Nanobody variants against a Bacteroidota plasmid stabilization system protein

The target was a plasmid stabilization system protein from Bacteroidota: MNCLKSQIDQFGMDKKVILSSVATKDLQDSHQWYEDRSEGLGVRFVDVINKTIEFILLNPEGYPEKSPPYREIALEKFPYLIIYEFDKANNIVYILHIFHTKRNPKQKYKRK

The starting binder was a nanobody, numbered sequentially rather than by an antibody scheme: QWQLVESGGGLVQAGGSLRLSCTASGFTISDSATGWYRQTAGNEREWVAMISGEDTLRYADSVKGRFTISRDNAKNTVYLQMNSLKPEDTAVYYCATVNLEEVYTLSWGQGTPVTVSS

Modelled complex:
């Protein structure tokens, strides 16, 4: 409805979330893996990803910058990290990886 | 017409308490995450606390143990309970929520001023 859009335009700050091709594949693979184990578990995994992205949007500079300029935040209840970068000048959150914590940590920042 | 309206600010002595409210109208506040922020003149807004739609809570280190964020879904309101207030907590407090219909934006209230006197 028009009221919500009008209020957003007046008071909102634009932030963009962009998933890399690697993060998109990470998400697709992890979703499918969980759904194969239990119907609906992949949906719950994606819900937690979305909620974690909301936390990033609310405080994009508030999470550890373990390998500058990249930051990471752990998912609740799933053994994954979201690896991201915040471009403050353009107000863009760039999601590099949705990374399983048991994988080799040298893979965290690979673009391929 | 939807809005976020903060209330509950005021003047309080150090060691005192205040409870801020962030009331949503025109949308359901529990559908997304909501944060509290504060701002002093000449500075960027500083994040203070946030709550997800599923009640996951996070706090800035400067307020841990003194501030509590909560939500009452029946009242469509997110609260910030501020205890053991210090003069450095003096600021204008704002709430913001992630707007899921416009994925890329935050929706802000107008702010409620808090003054903590020594």
């Amino acid at each position: 409805m028009n009221c919500l859009k009008s209020q957003i335009d007046q008071f909102g700050m634009d932030k963009k979330v962009i998933l890399s091709s690697v993060a998109t594949k990470d998400l697709q693979d992890s979703h499918q893996w969980y759904e194969d184990r239990s119907e609906g578990l992949g949906v719950r995994f994606v819900d937690v990803i979305n909620k974690t992205i909301e936390f990033i949007l609310l405080n994009p500079e508030g999470y550890p910058e373990k390998s500058p300029p990249y930051r990471e935040i752990a998912l609740e209840k799933f053994p994954y990290l979201i690896i991201y970068e915040f471009d403050k000048a353009n107000n863009i959150v760039y999601i590099l990886h949705i990374f399983h914590t048991k994988r080799n940590p040298k893979q965290k920042y690979k673009r391929k | 017409q939807w809005q976020l309206v903060e209330s509950g600010g005021g003047l309080v002595q150090a060691g005192g308490s205040l409870r801020l409210s962030c009331t949503a109208s025109g949308f359901t506040i529990s559908d997304s995450a909501t944060g509290w922020y504060r701002q002093t003149a000449g500075n960027e807004r500083e994040w203070v606390a946030m709550i997800s739609g599923e009640d996951t809570l996070r706090y800035a280190d400067s307020v841990k143990g003194r501030f509590t964020i909560s939500r009452d879904n029946a009242k469509n309101t997110v609260y910030l309970q501020m205890n053991s207030l210090k003069p450095e907590d003096t600021a204008v407090y704002y709430c913001a929520t992630v707007n899921l219909e416009e994925v890329y934006t935050l929706s802000w209230g107008q702010g409620t001023p808090v003054t903590v006197s020594s």

Every structure and every effect on binding described here came from computation, not from experiment.

Round 1 tested G35K+E102D, which was predicted to leave the binder far less able to bind the target. In the parent, meaning the best design so far, G35 of CDR1 only grazed target L58, and E102 of CDR3 had no steady partner. The variant could not be placed reliably on the target. A lysine may have crowded the hydrophobic L58, but the two mutations were not tested separately.

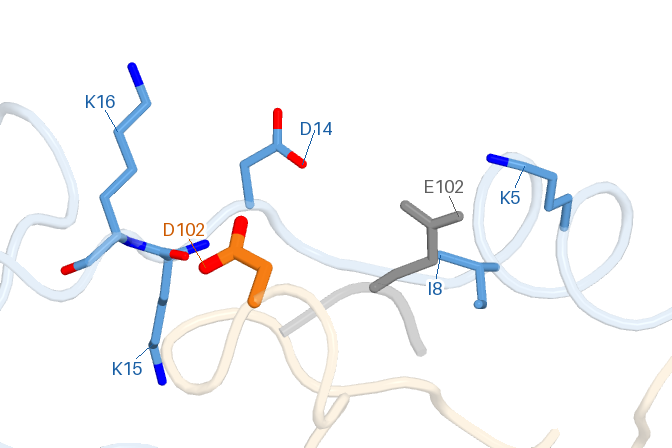
E102D overlaid on the parent's pose, with the old side chain in gray, the new one in orange, and target K5, I8, D14, K15 and K16 in blue. Dashes in these pictures mark polar contacts in a single prediction; the description keeps to bonds found in a majority of the models.

In round 2, R58Q likely won on binding against the parent. The arginine, in CDR2, had rested against target F55. Glutamine kept that contact and also lay against target Y63, forming a hydrogen bond with it. A shorter, neutral amide seemed to suit these aromatic residues, and the variant became the parent.

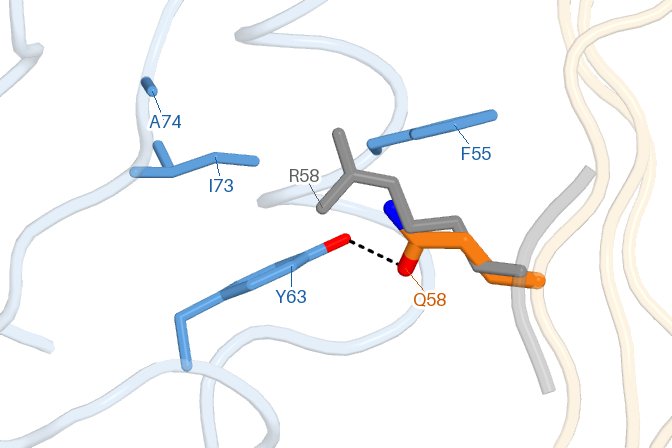
R58Q with target F55, Y63, I73 and A74.

The S32T+A96T variant of round 3 was expected to lose a great deal of affinity. Binder S32 in CDR1 had just brushed target E54, as A96 in CDR3 had target L58, and the variant gave no dependable complex. Threonine branches close to the backbone and may have been too bulky at either site, though such faint contacts could not settle the cause.

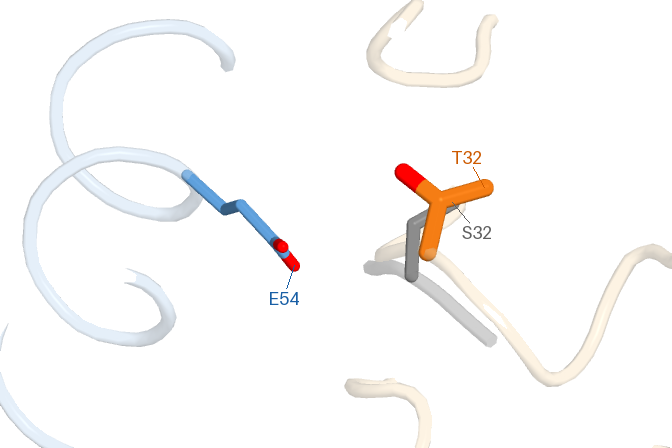
S32T beside target E54.

Round 4 tried M50F, and the prediction was that it bound far worse. The methionine, in CDR2, had fitted against target F55, L58 and N59, whereas phenylalanine yielded no trustworthy binding arrangement. Both side chains are hydrophobic, so shape probably mattered: a flexible chain can follow a surface that a rigid ring cannot.

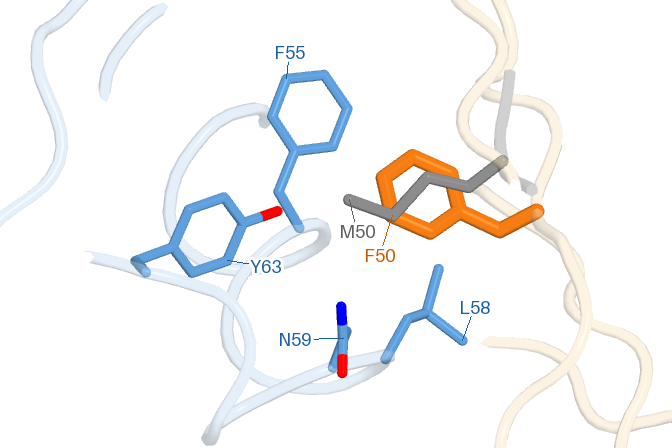
M50F with target F55, L58, N59 and Y63.

Per the model, V103G in round 5 probably enhanced recognition of the target. The CDR3 valine had made only glancing contact with target K15, and glycine was similarly loose against K15 and K16. These contacts did not explain the gain, although glycine may have let the loop bend more comfortably. The mutation was carried forward.

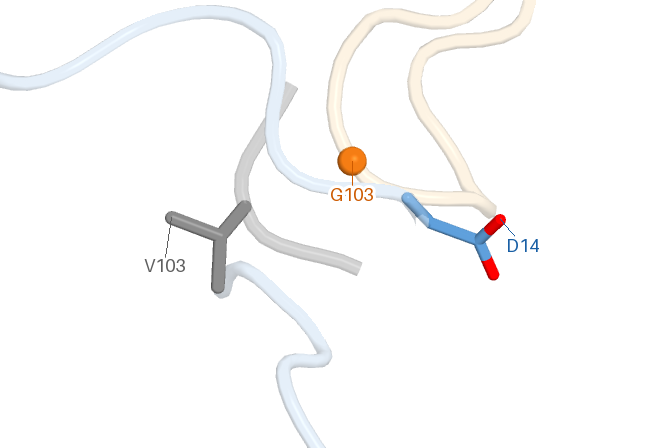
V103G near target D14.

Round 6 assessed Y104W, whose computed binding was on par with the parent's. The CDR3 tyrosine had lain against target V17, I53 and L57 and hydrogen-bonded to N50. Tryptophan lost that bond but covered more of the target, spanning F11, V17, N50, I53, E54 and L57. The wider coverage brought no evident net benefit, and the parent stayed unchanged.

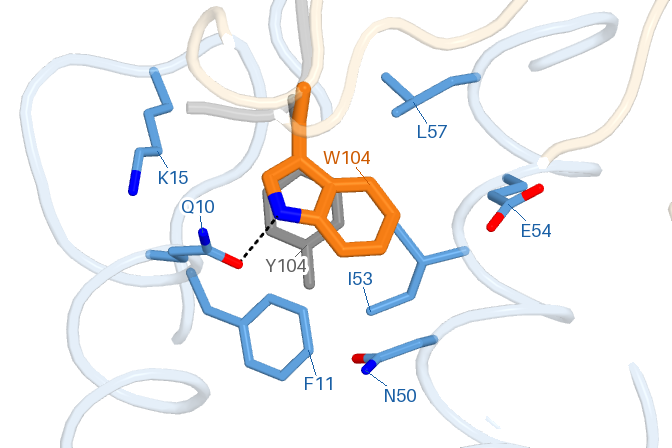
Y104W among target F11, N50, I53, E54 and L57.

In round 7, A33R was predicted to leave the binder much less able to bind. This CDR1 alanine had sat against target E54 and F55, with its backbone hydrogen-bonded to that glutamate. Arginine might seem a natural partner for an acidic residue, yet no reliable complex emerged. With the backbone so close to the target helix, there was probably no room for it.

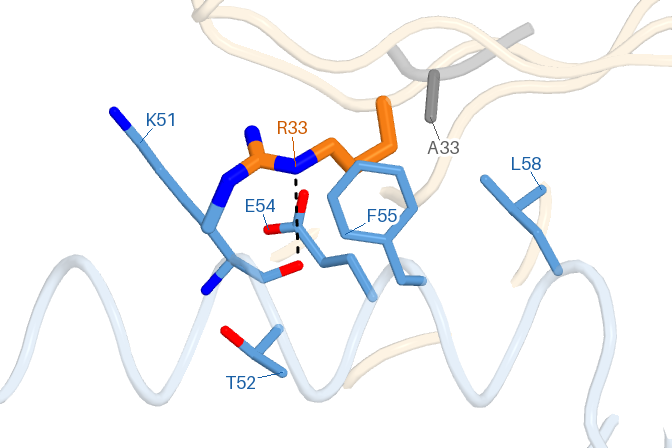
A33R with target K51, T52, E54, F55 and L58.

Against the parent, Q58L in round 8 likely lost on binding. Leucine still touched target F55 but gave up both the packing and the hydrogen bond with Y63, and binder M50 lost contact with target N59. Leucine is similar to glutamine in size but has no polar tip, which suggested that reaching Y63 was what made glutamine useful.

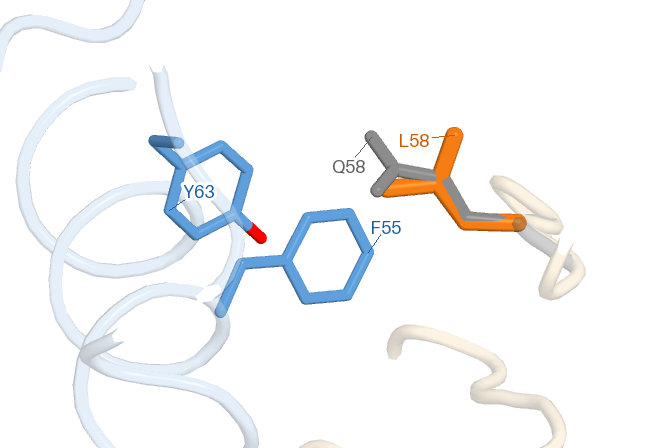
Q58L with target F55 and Y63, the parent overlaid on the variant's pose.

Round 9 brought T34I+T105A, which was expected to lose affinity heavily. Binder position 34 in CDR1 only skimmed target L58 before and after. In CDR3, T105 had leaned on target D14, while alanine scarcely reached D14 and K15. The binder shifted, forming a hydrogen bond from its D31 backbone to target K51, setting L100 against target N50, and bringing its own E54 near the like-charged target E76. Binder A33 lost its hydrogen bond to target E54 and its contact with F55. That loss may have been the main cost, but it could not be assigned to either mutation.

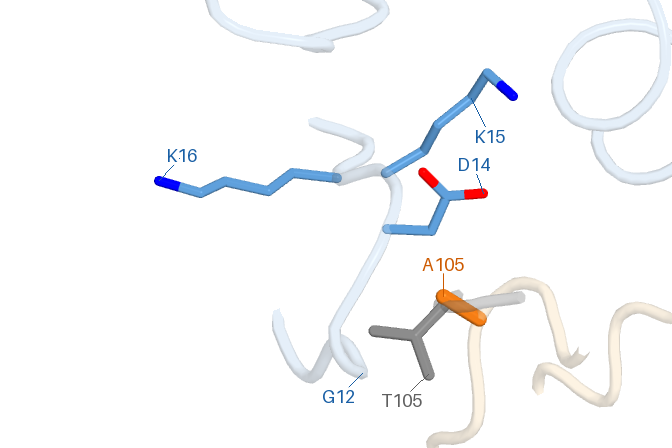
T105A with target G12, D14, K15 and K16.

For T34G in round 10, the modelled verdict was far worse binding. No convincing pose was found, and the threonine's marginal contact with target L58 could hardly account for that. Binder T34 may instead have supported the local backbone, holding the neighboring A33 in position.

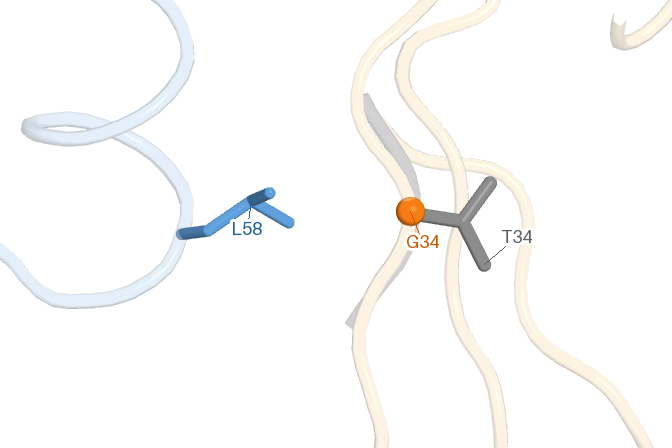
T34G overlaid on the parent's pose, beside target L58.

According to the model, S52I in round 11 probably impaired recognition. The CDR2 serine had rested on target F55, and isoleucine reached K51 and L58 as well. However, binder A33 came away from target F55, and binder M50 from target N59. The larger side chain apparently made its new contacts at the expense of its neighbors.

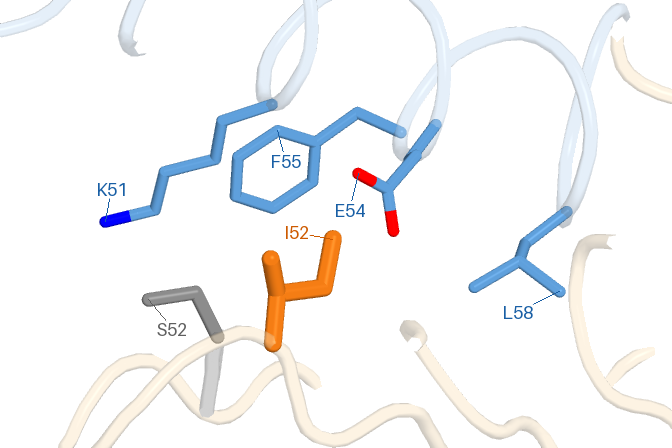
S52I with target K51, E54, F55 and L58.

Round 12 examined M50F+Q58K, whose predicted binding was much weaker than the parent's. Phenylalanine retained target F55 and L58 but not N59. Lysine left F55 and only grazed target Y63, without glutamine's hydrogen bond. The binder also moved, so that its L106 met target L57 as Y104 left it, and its A33 parted from target F55. Since M50F had fared very poorly alone, the lysine's share of the damage remained unclear.

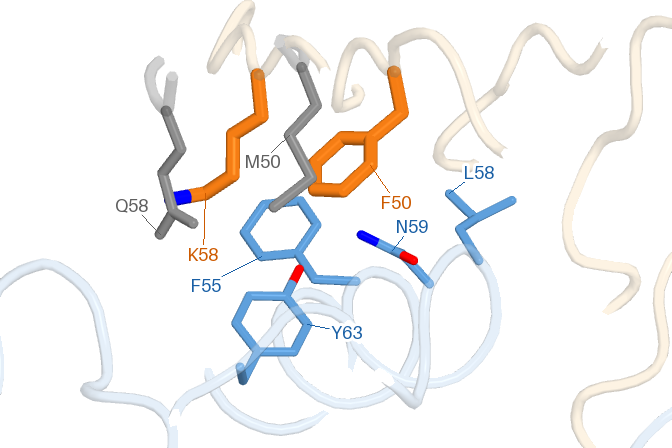
M50F+Q58K with target F55, L58, N59 and Y63.

In round 13, E54D in the binder's CDR2 was predicted to leave it better able to bind. Glutamate had hardly reached target K51, whereas the shorter aspartate settled against it and formed a salt bridge. Binder T56 also gained contact with K51, and binder Y104 with target E54. The better-placed charge seemed to outweigh any repulsion from target E76, now nearby, and the mutation was kept.

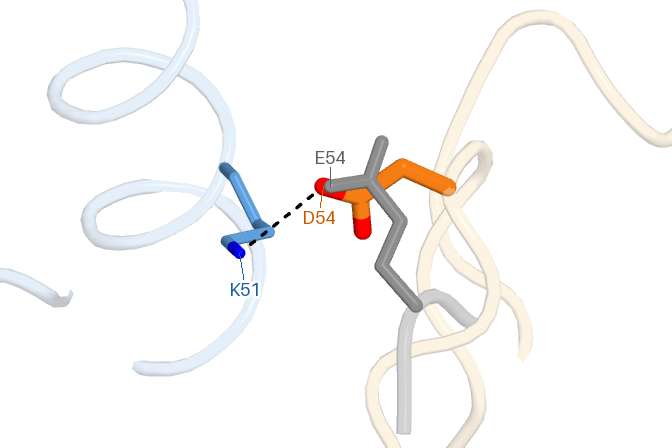
E54D beside target K51.

In round 14, Y104G+T105K likely beat the parent on binding. The tyrosine's packing against target V17, I53, E54 and L57 disappeared, along with its hydrogen bond to N50, leaving glycine only lightly touching K16, V17 and L57. Binder position 105 exchanged its contact with target D14 for a faint one with K16. The pose shifted, however: binder G103 formed a backbone-to-backbone hydrogen bond with target K16, and binder L100 gained a backbone hydrogen bond to target S6 and contact with N50. Binder T56 no longer packed against target K51. A repositioned CDR3 apparently more than repaid the loss of the ring. Neither mutation was tested alone, and both were carried forward.

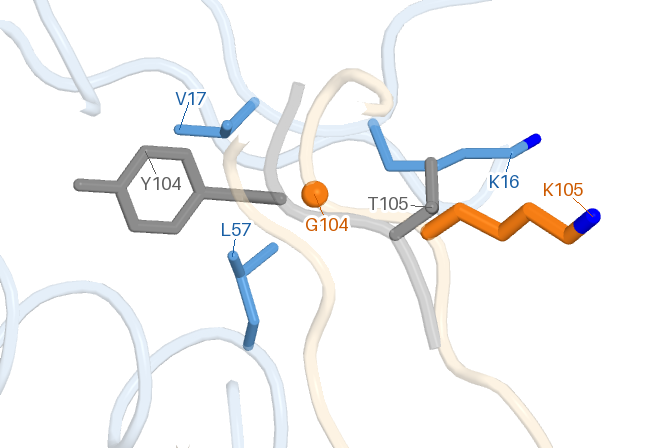
Y104G+T105K with target K16, V17 and L57, the parent overlaid on the variant's pose.

The M50K variant of round 15 was expected to lose much of the parent's affinity. Lysine still lay along target F55 and L58, though not N59, and it hydrogen-bonded to the F55 backbone and to Y63. Binder K105 also picked up target D14. Against this, binder S52 left target K51, and binder T56 lost its hydrogen bonds to target K51 and E76. The new bonds probably could not pay for a charge on a hydrophobic patch and a loosened CDR2.

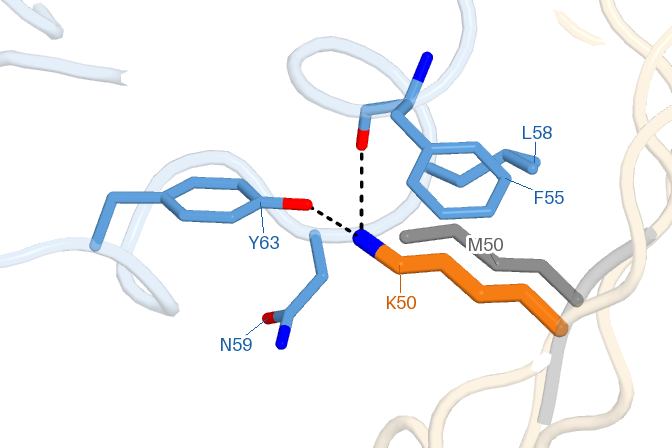
M50K with target F55, L58, N59 and Y63.

Round 16 tried Q58P, and the computed answer was worse binding. Proline kept contact with target F55 but, like leucine, abandoned Y63. The hydrogen bonds from binder T56 to target K51 and from the binder L100 backbone to target S6 also went. This again pointed to the value of glutamine's amide, though proline may also have strained the backbone.

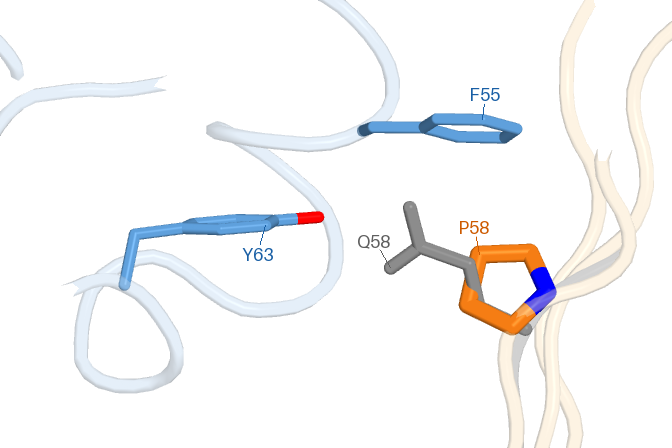
Q58P with target F55 and Y63.

The best design overall came from round 14. It carried E54D+R58Q+V103G+Y104G+T105K and was predicted to bind far better than the starting nanobody, with a confidently modelled interface.

Its sequence was: QWQLVESGGGLVQAGGSLRLSCTASGFTISDSATGWYRQTAGNEREWVAMISGDDTLQYADSVKGRFTISRDNAKNTVYLQMNSLKPEDTAVYYCATVNLEEGGKLSWGQGTPVTVSS

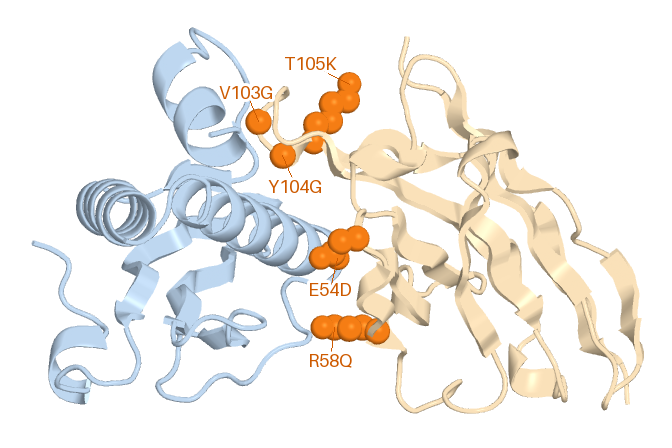
The whole final complex, with the target in pale blue, the binder in pale orange, and the side chains that differ from the start as orange spheres.

Taken together, the predictions favored a binder that fitted closely over the target helix bearing E54, F55, L57 and L58. On the binder, that meant a small A33 with its backbone bonded to target E54, a flexible, uncharged M50 across target F55, L58 and N59, and a compact S52. Binder Y37, V98 and L106 also covered target L58, while binder W47 met target N59 and binder E44 paired with target K88, although none of these was varied.

Around that center, the predictions favored polar side chains of suitable reach: binder Q58 for target Y63, D54 for target K51, and the unvaried T56 for target K51 and E76. In CDR3 they favored glycines at 103 and 104, the latter tested only alongside K105. That loop bound largely through backbone hydrogen bonds, from L100 to target S6, E101 to target Q10, and G103 to target K16 and V17.

They disfavored bulky residues at binder positions 33 and 52, a ring or positive charge at 50, replacements at 58 that gave up the bond to target Y63, and every variant that altered S32, T34, G35 or A96, although only T34 among those was changed alone. Added contacts did not reliably improve predicted binding, particularly when neighboring residues lost their own.